# Designing a minibinder against a Nocardia cupin

A surface made largely of loops and strand edges poses a chemical problem. Its charged side chains and exposed backbone are already well served by water, so a binder must repay every water molecule it displaces. Our target, a cupin from Nocardia, presents such a surface.

Target sequence: MSQTPIDLFDSGLHFRPDGNVRAGERRMSTGSDGWQLATFHVETNADVHADHWEVHPSSEEAVCCLSGAMRLYLRPEHPGDDETMVHLTSGTAYVVPRGRWHRIELDQPSDIMSIGLRGGTRREPVARSVAE

Starting binder sequence: MSRRRKSERTRRRRRRILRRFIRRFRRILRRGPDPEDLRKLINAVQDLIWEIEDDEDLDEDDEEILDELDRLLNRLQRLLHRVRRSN

Co-folded model of the target and the binder:
């Protein structure tokens, strides 16, 4: 049994189906199979890939703001629907529904915690208008 | 046939990019790690992961490259964290 606290900026937590929790490397690719808690320090919109939508078909995702400030957008489900925007500030989280496309823009440097299953995750560029 | 040659050429290109990322990381270490340089490399590594994951015909070599990229990404993020804690 580990007696040393885990530094969440060095390691992620992996939640196994048998109920065990293990510290390990954060998985950034979609090949991971299991619930993961991963924490990242981000400073710019490039760091959060603000120019792409992301979707997680395998689970809901908790997106937590540990420090800083950001805006989370849910992509409209149907043409003509309004875009949903949620402000996240220190100590708040939003649970992204399974299958909902989302993206993040930063208002300031932030620490983000993500909890979810990354299997089957897909990404799409934000569409750019050719007319301004 | 053209598709198979492009796939193999694409694989070689991606390995060259990975080697370039590793050399860039070593340069950052030698010169004293700067957070901006680390973040830019982190973003570049993630971009390649995304490119590979967009392919529908991943083979074992692609999966090995993804594993190497994940490991590099974690090393970069840990180094960035240490640099920021020291400031």
């Amino acid at each position: 049994m580990s007696q040393t606290p885990i530094d969440l900026f060095d390691s992620g937590l992996h939640f196994r189906p048998d109920g065990n929790v293990r510290a390990g490397e954060r998985r950034m690719s979609t090949g991971s199979d299991g619930w993961q808690l991963a924490t990242f320090h981000v400073e710019t919109n490039a760091d959060v890939h603000a120019d792409h939508w992301e979707v997680h078909p395998s689970s809901e995702e908790a997106v937590c703001c540990l420090s800083g400030a950001m805006r989370l957008y849910l992509r409209p489900e149907h043409p003509g629907d309004d875009e949903t925007m949620v402000h996240l500030t220190s100590g708040t989280a939003y649970v992204v529904p399974r299958g909902r496309w989302h993206r993040i823009e930063l208002d300031q440097p932030s620490d983000i915690m993500s909890i979810g299953l990354r299997g089957g995750t897909r990404r799409e560029p934000v569409a750019r208008s050719v007319a301004e | 046939m053209s598709r198979r040659r492009k796939s193999e050429r694409t694989r070689r290109r991606r390995r060259r990019i990975l080697r370039r990322f590793i050399r860039r990381f070593r340069r950052i270490l030698r010169r004293g790690p700067d957070p901006e340089d680390l973040r830019k490399l982190i973003n570049a590594v993630q971009d390649l992961i995304w490119e590979i994951e967009d392919d529908e015909d991943l083979d074992e070599d692609d999966e090995e490259i993804l594993d190497e990229l994940d490991r590099l990404l974690n090393r970069l993020q840990r180094l960035l964290h240490r640099v920021r804690r020291s400031n």

The binder is a helical protein of 87 residues whose second and third helices face the target. All structures and binding effects here are predicted by computation, and none is measured in the laboratory. Each design is compared with the parent, the best sequence up to that point. Replacements are always in the binder, and target residues are identified as such.

Design 1. R84N renders the binder less potent in the prediction. On helix 3, R84 lies against target H41 and hydrogen-bonds to it, whereas asparagine only grazes that ring. The shorter side chain probably lacks the reach, and the parent stays.

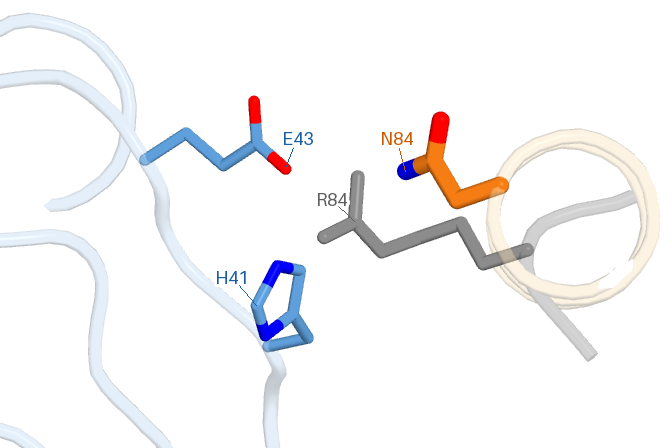
R84N beside target H41 and E43, with the old side chain gray, the new one orange and target residues blue. In every panel, a dashed line is a polar contact in that particular model; the discussion ignores those that don't recur across predictions.

Design 2. In the D70E and H81N variant, the predicted hold on the target is about unchanged. On helix 3, E70 keeps the aspartate's salt bridge to target R27 and its hydrogen bonds to the target's M28 and S29 backbone and S29 side chain. N81 gives up the histidine's hydrogen bond to target D7. Gains and losses elsewhere may balance, and the pair is not adopted.

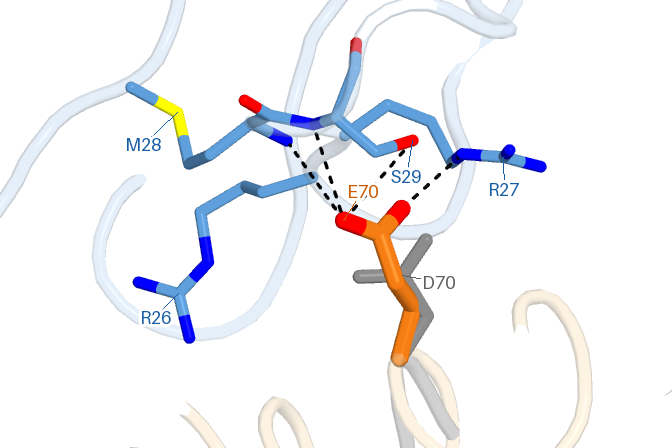
D70E with target R26, R27, M28 and S29.

Design 3. D70S with R71K is computed to destabilize binding. Serine loses the whole network that D70 makes with target R27, M28 and S29, while neighboring K71 merely settles against target E25. The missing carboxylate is the likelier cause, since backbone NH groups need a well-placed acceptor. The parent stays.

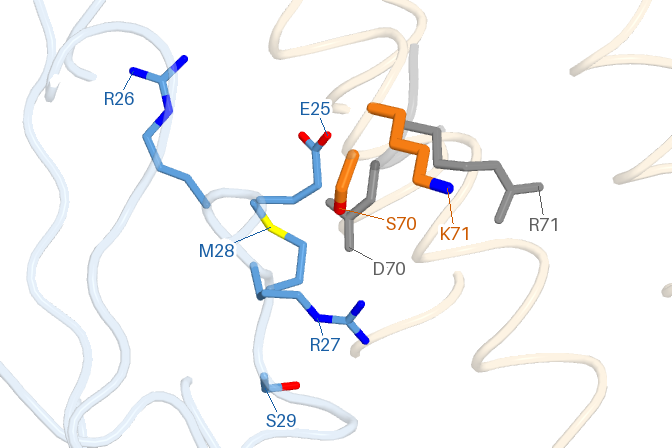
D70S and R71K with target residues E25 through S29.

Design 4. Following R39K and E53R, both on helix 2, the binder is predicted to bind far more weakly. In the parent, R39 pairs with target D47, and E53 hydrogen-bonds to target T30 and pairs with target R123. The variant has no reliable modelled placement, so we cannot say which replacement does the harm. Both are dropped.

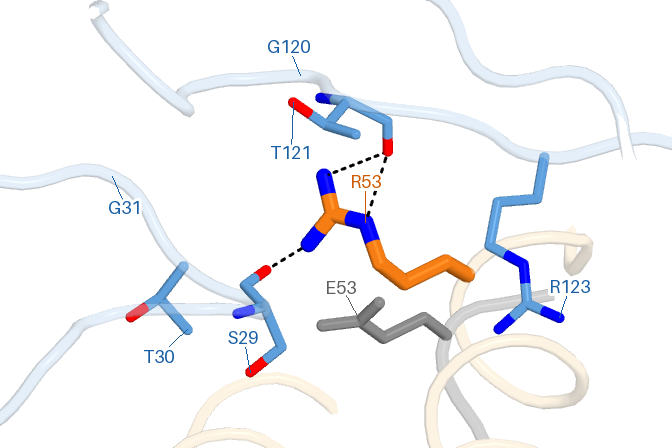
E53R near target S29, T30 and R123.

Design 5. With R85Q, the modelled hold is essentially unchanged. Near the end of helix 3, glutamine gives up the arginine's salt bridge to target D7. An ion pair at the rim may be worth little because water competes for both charges. The parent stays.

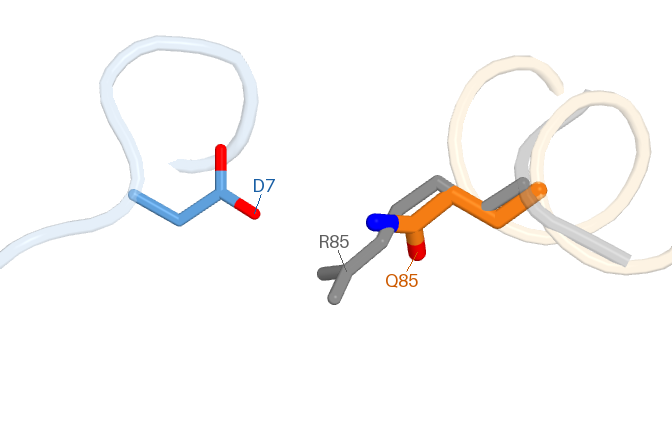
R85Q beside target D7.

Design 6. What Q77F does to predicted binding is improve it. Glutamine on helix 3 rests on target F40 alone, whereas phenylalanine also contacts target R26 and M28. The broad ring plausibly covers more nonpolar surface without burying a polar group. This design becomes the parent.

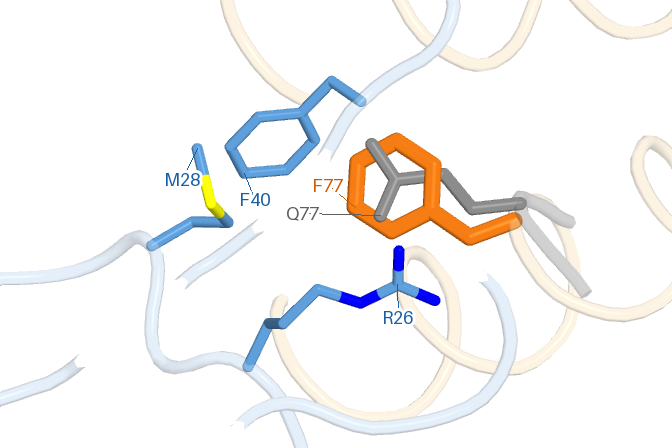
Q77F among target R26, M28 and F40.

Design 7. E53L with N74R leaves the binder far less potent in the prediction. Leucine cannot make the hydrogen bonds of E53 to target T30, and a bulky arginine replaces the amide that bonds to the target's R26 backbone. Either could matter, but no trustworthy complex emerges to separate them. Neither is kept.

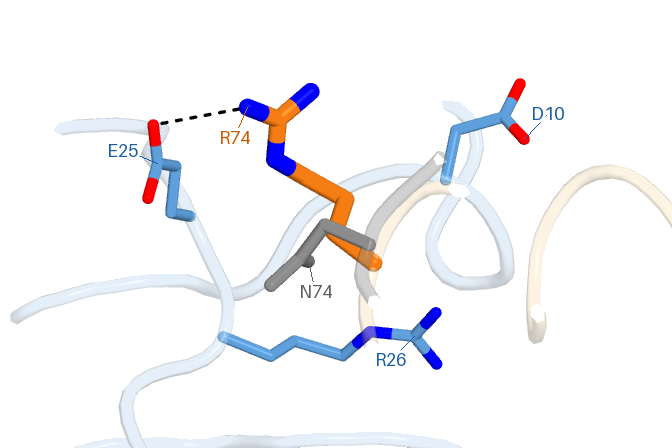
N74R near target D10, E25 and R26.

Design 8. In the R39N and Q46S variant, the computed hold is weaker. On helix 2, R39 loses its salt bridges to target E43 and D47, and Q46 loses its hydrogen bond to target H49. Both new side chains seem too short to engage these partners. The parent stays.

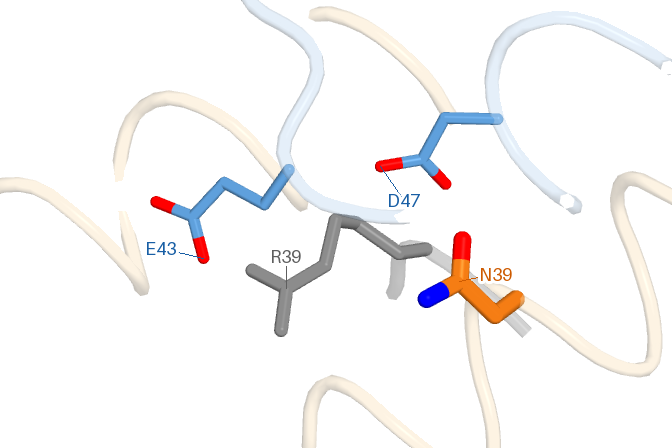
R39N with target E43 and D47.

Design 9. D70E with H81N, now on the parent carrying F77, is predicted to stabilize binding. E70 keeps the hydrogen bonds to target M28 and S29 and lies against target R27 and M28, although the salt bridge goes. N81 hydrogen-bonds to target D10 as well as D7. The same pair is neutral in design 2, so its value appears to depend on its surroundings. Both replacements enter the parent.

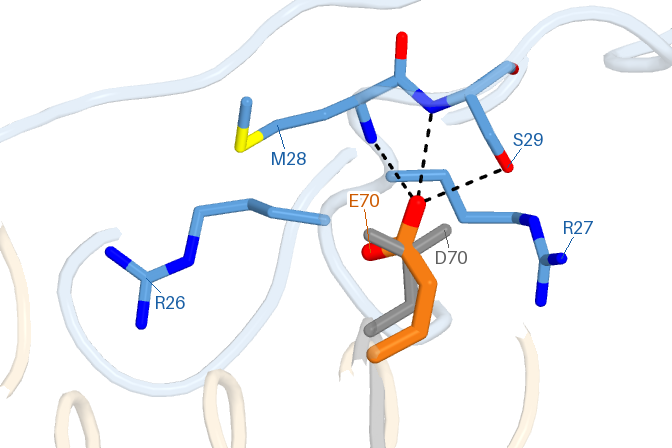
D70E with target residues R26 through S29.

Design 10. Following E70L and R84E, predicted binding is much weaker. Leucine cannot accept hydrogen bonds from the target's M28 and S29 backbone. E84 abandons target H41 and brings a negative charge near target E43. The result agrees with designs 1 and 3, though the blame cannot be divided. Both are dropped.

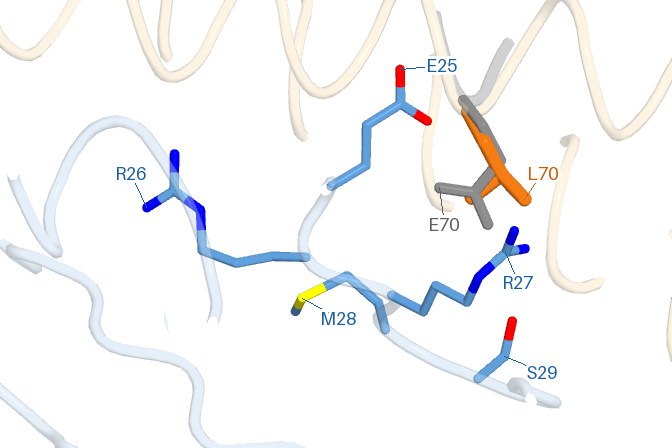
E70L with target residues E25 through S29.

Design 11. With F77L and R78E, the modelled hold loosens greatly and the binder shifts on the target. Leucine still touches target F40 but loses target R26, while E78 on helix 3 sets an acid against target D10. Reduced packing and charge repulsion probably both contribute. The parent stays.

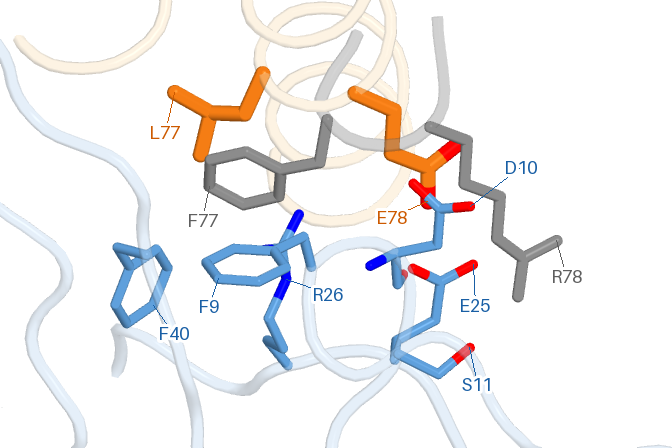
F77L and R78E near target D10, R26 and F40.

Design 12. The effect of L80E is to reduce predicted binding. Neither side chain at this helix 3 position touches the target consistently, so direct contacts offer no explanation. Binder R39 and N43 lose bonds to target E43 and D47, perhaps because the leucine helps position the helices. L80 is retained.

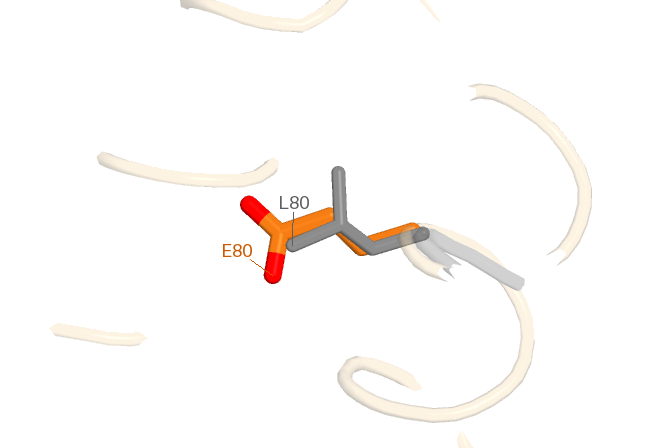
L80E, with no target residue close enough to be drawn.

Design 13. N81R with R84M makes the binder less potent in the model. R81 forms salt bridges to target D7 and D10 in place of hydrogen bonds, but M84 loses target H41. Complementary charges evidently do not guarantee a gain, and the loss at 84 echoes design 1. The parent stays.

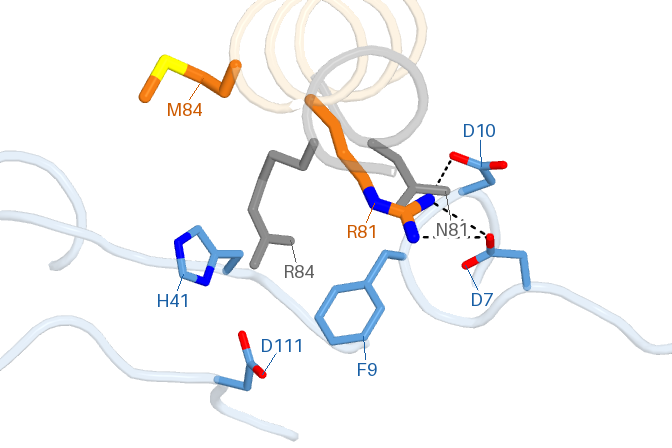
N81R and R84M near target D7, F9, D10 and H41.

Design 14. In the F77V variant, the predicted hold is far weaker. Valine loses target F40 and scarcely reaches target R26, and binder N81 loses its bonds to target D7 and D10. This single replacement suggests that the position needs size and shape as well as hydrophobicity. F77 is retained.

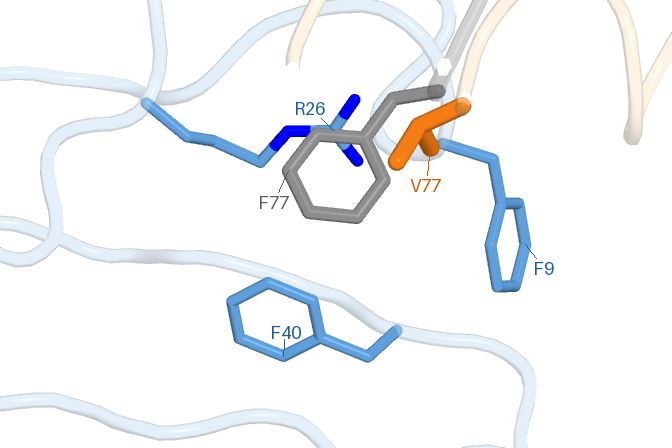
F77V near target F9, R26 and F40.

Design 15. E53K with R85K is computed to be roughly neutral for binding. K53 trades hydrogen bonds with target T30 for one to the target's M28 backbone, despite approaching the positive target R118. K85 preserves the salt bridge to target D7. Position 53 therefore need not be acidic in this parent, which cautions against blaming charge alone for design 4. The pair is not adopted.

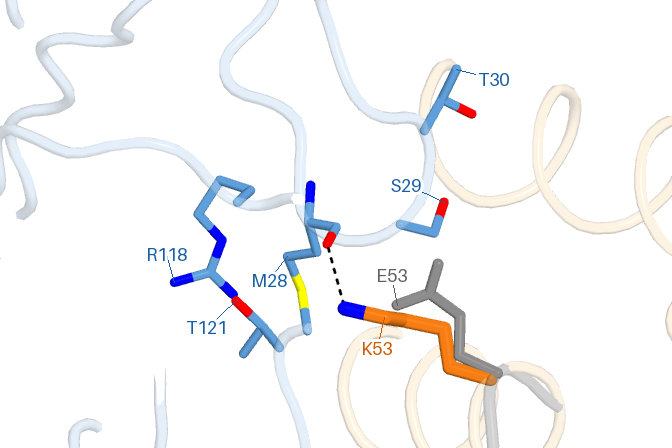
E53K near target M28, S29, T30 and R118.

Design 16. Following D54E and E68R, the binder is predicted to bind more strongly. On helix 2, D54 has no consistent partner, but the longer glutamate hydrogen-bonds to the target's R123 backbone, and binder E53 gains a bond to the target's G120 backbone. Position 68 on helix 3 has no lasting target contact in either form. Added reach at 54 is a plausible explanation, though it is not tested alone. Both replacements enter the parent.

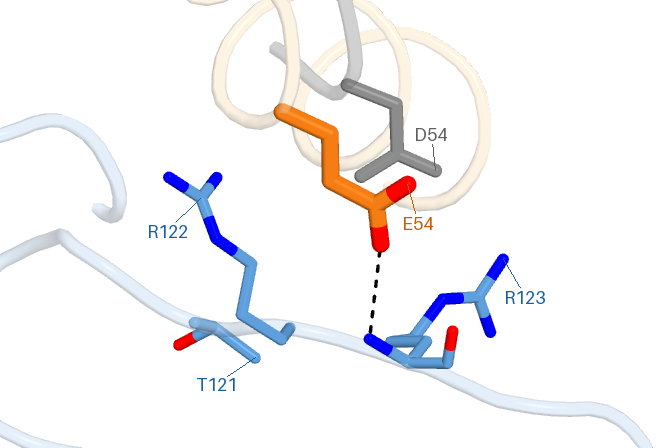
D54E beside target T121, R122 and R123.

Design 17. With R71H, the predicted hold loosens. Histidine on helix 3 gains a hydrogen bond to target E25, where arginine has no regular partner. The contacts do not explain the loss, and the parent stays.

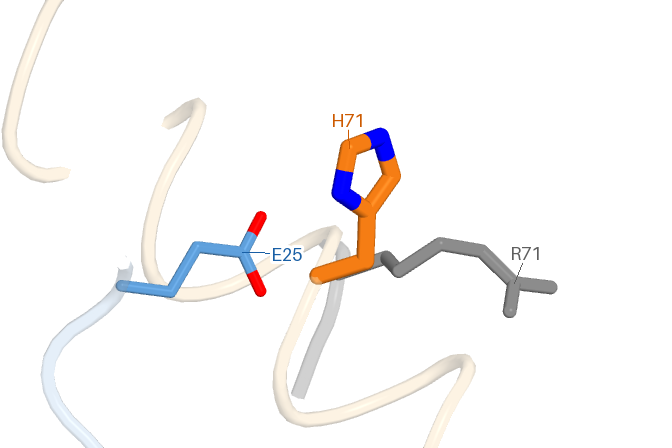
R71H beside target E25.

Design 18. R14Y with R85K does essentially nothing to predicted binding. Position 14, on helix 1, makes no sustained target contact with either side chain, and lysine again keeps the salt bridge to target D7. The parent stays.

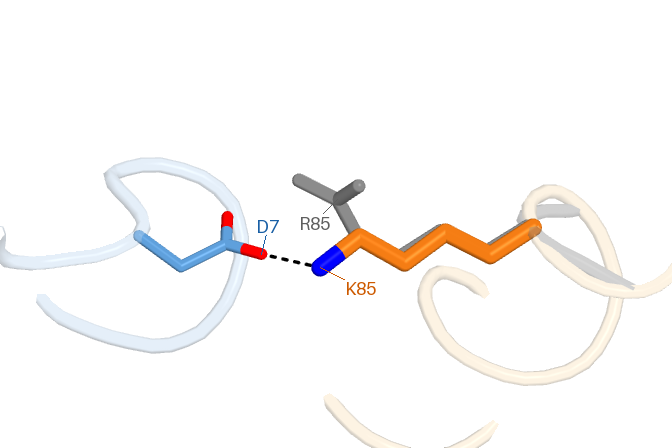
R85K beside target D7.

The best design overall is design 16, which carries D54E, E68R, D70E, Q77F and H81N. It is predicted to bind far better than the starting sequence, with a confidently modelled interface.

Final binder sequence: MSRRRKSERTRRRRRRILRRFIRRFRRILRRGPDPEDLRKLINAVQDLIWEIEEDEDLDEDDEEILDRLERLLNRLFRLLNRVRRSN

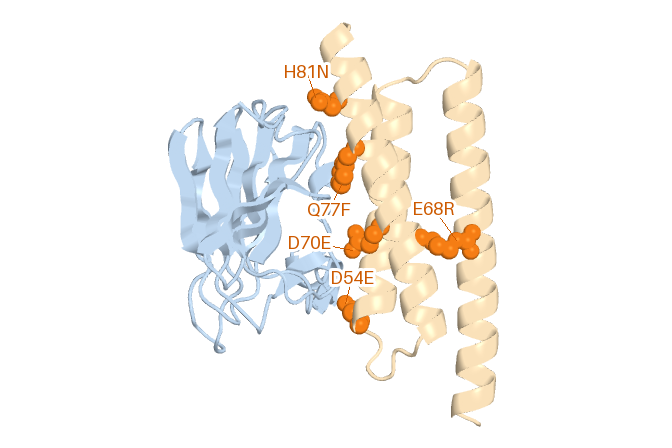
The final complex, with the target pale blue, the binder pale orange and side chains that differ from the start as orange spheres.

What does this target want? On helix 3, the predictions favor a large aromatic side chain at 77 against target R26 and F40, and a carboxylate at 70 to meet the target's M28 and S29 backbone. They favor arginine at 84 for target H41 and, alongside E70 and F77, asparagine at 81 for target D7 and D10. Position 85 is more forgiving.

On helix 2, the favored designs keep R39 and Q46, long polar side chains that reach target D47 and H49. They also keep a hydrogen-bonding residue at 53 and glutamate at 54, the latter adopted together with R68. Binder I49, W50 and L73 surround target M28 in the final model, although none is varied.

The predictions argue against smaller aliphatic residues at 77, loss of the carboxylate at 70, acids facing target D10 or E43, and the replacements L80E and R71H. Where the evidence comes only from paired replacements, that advice remains an inference.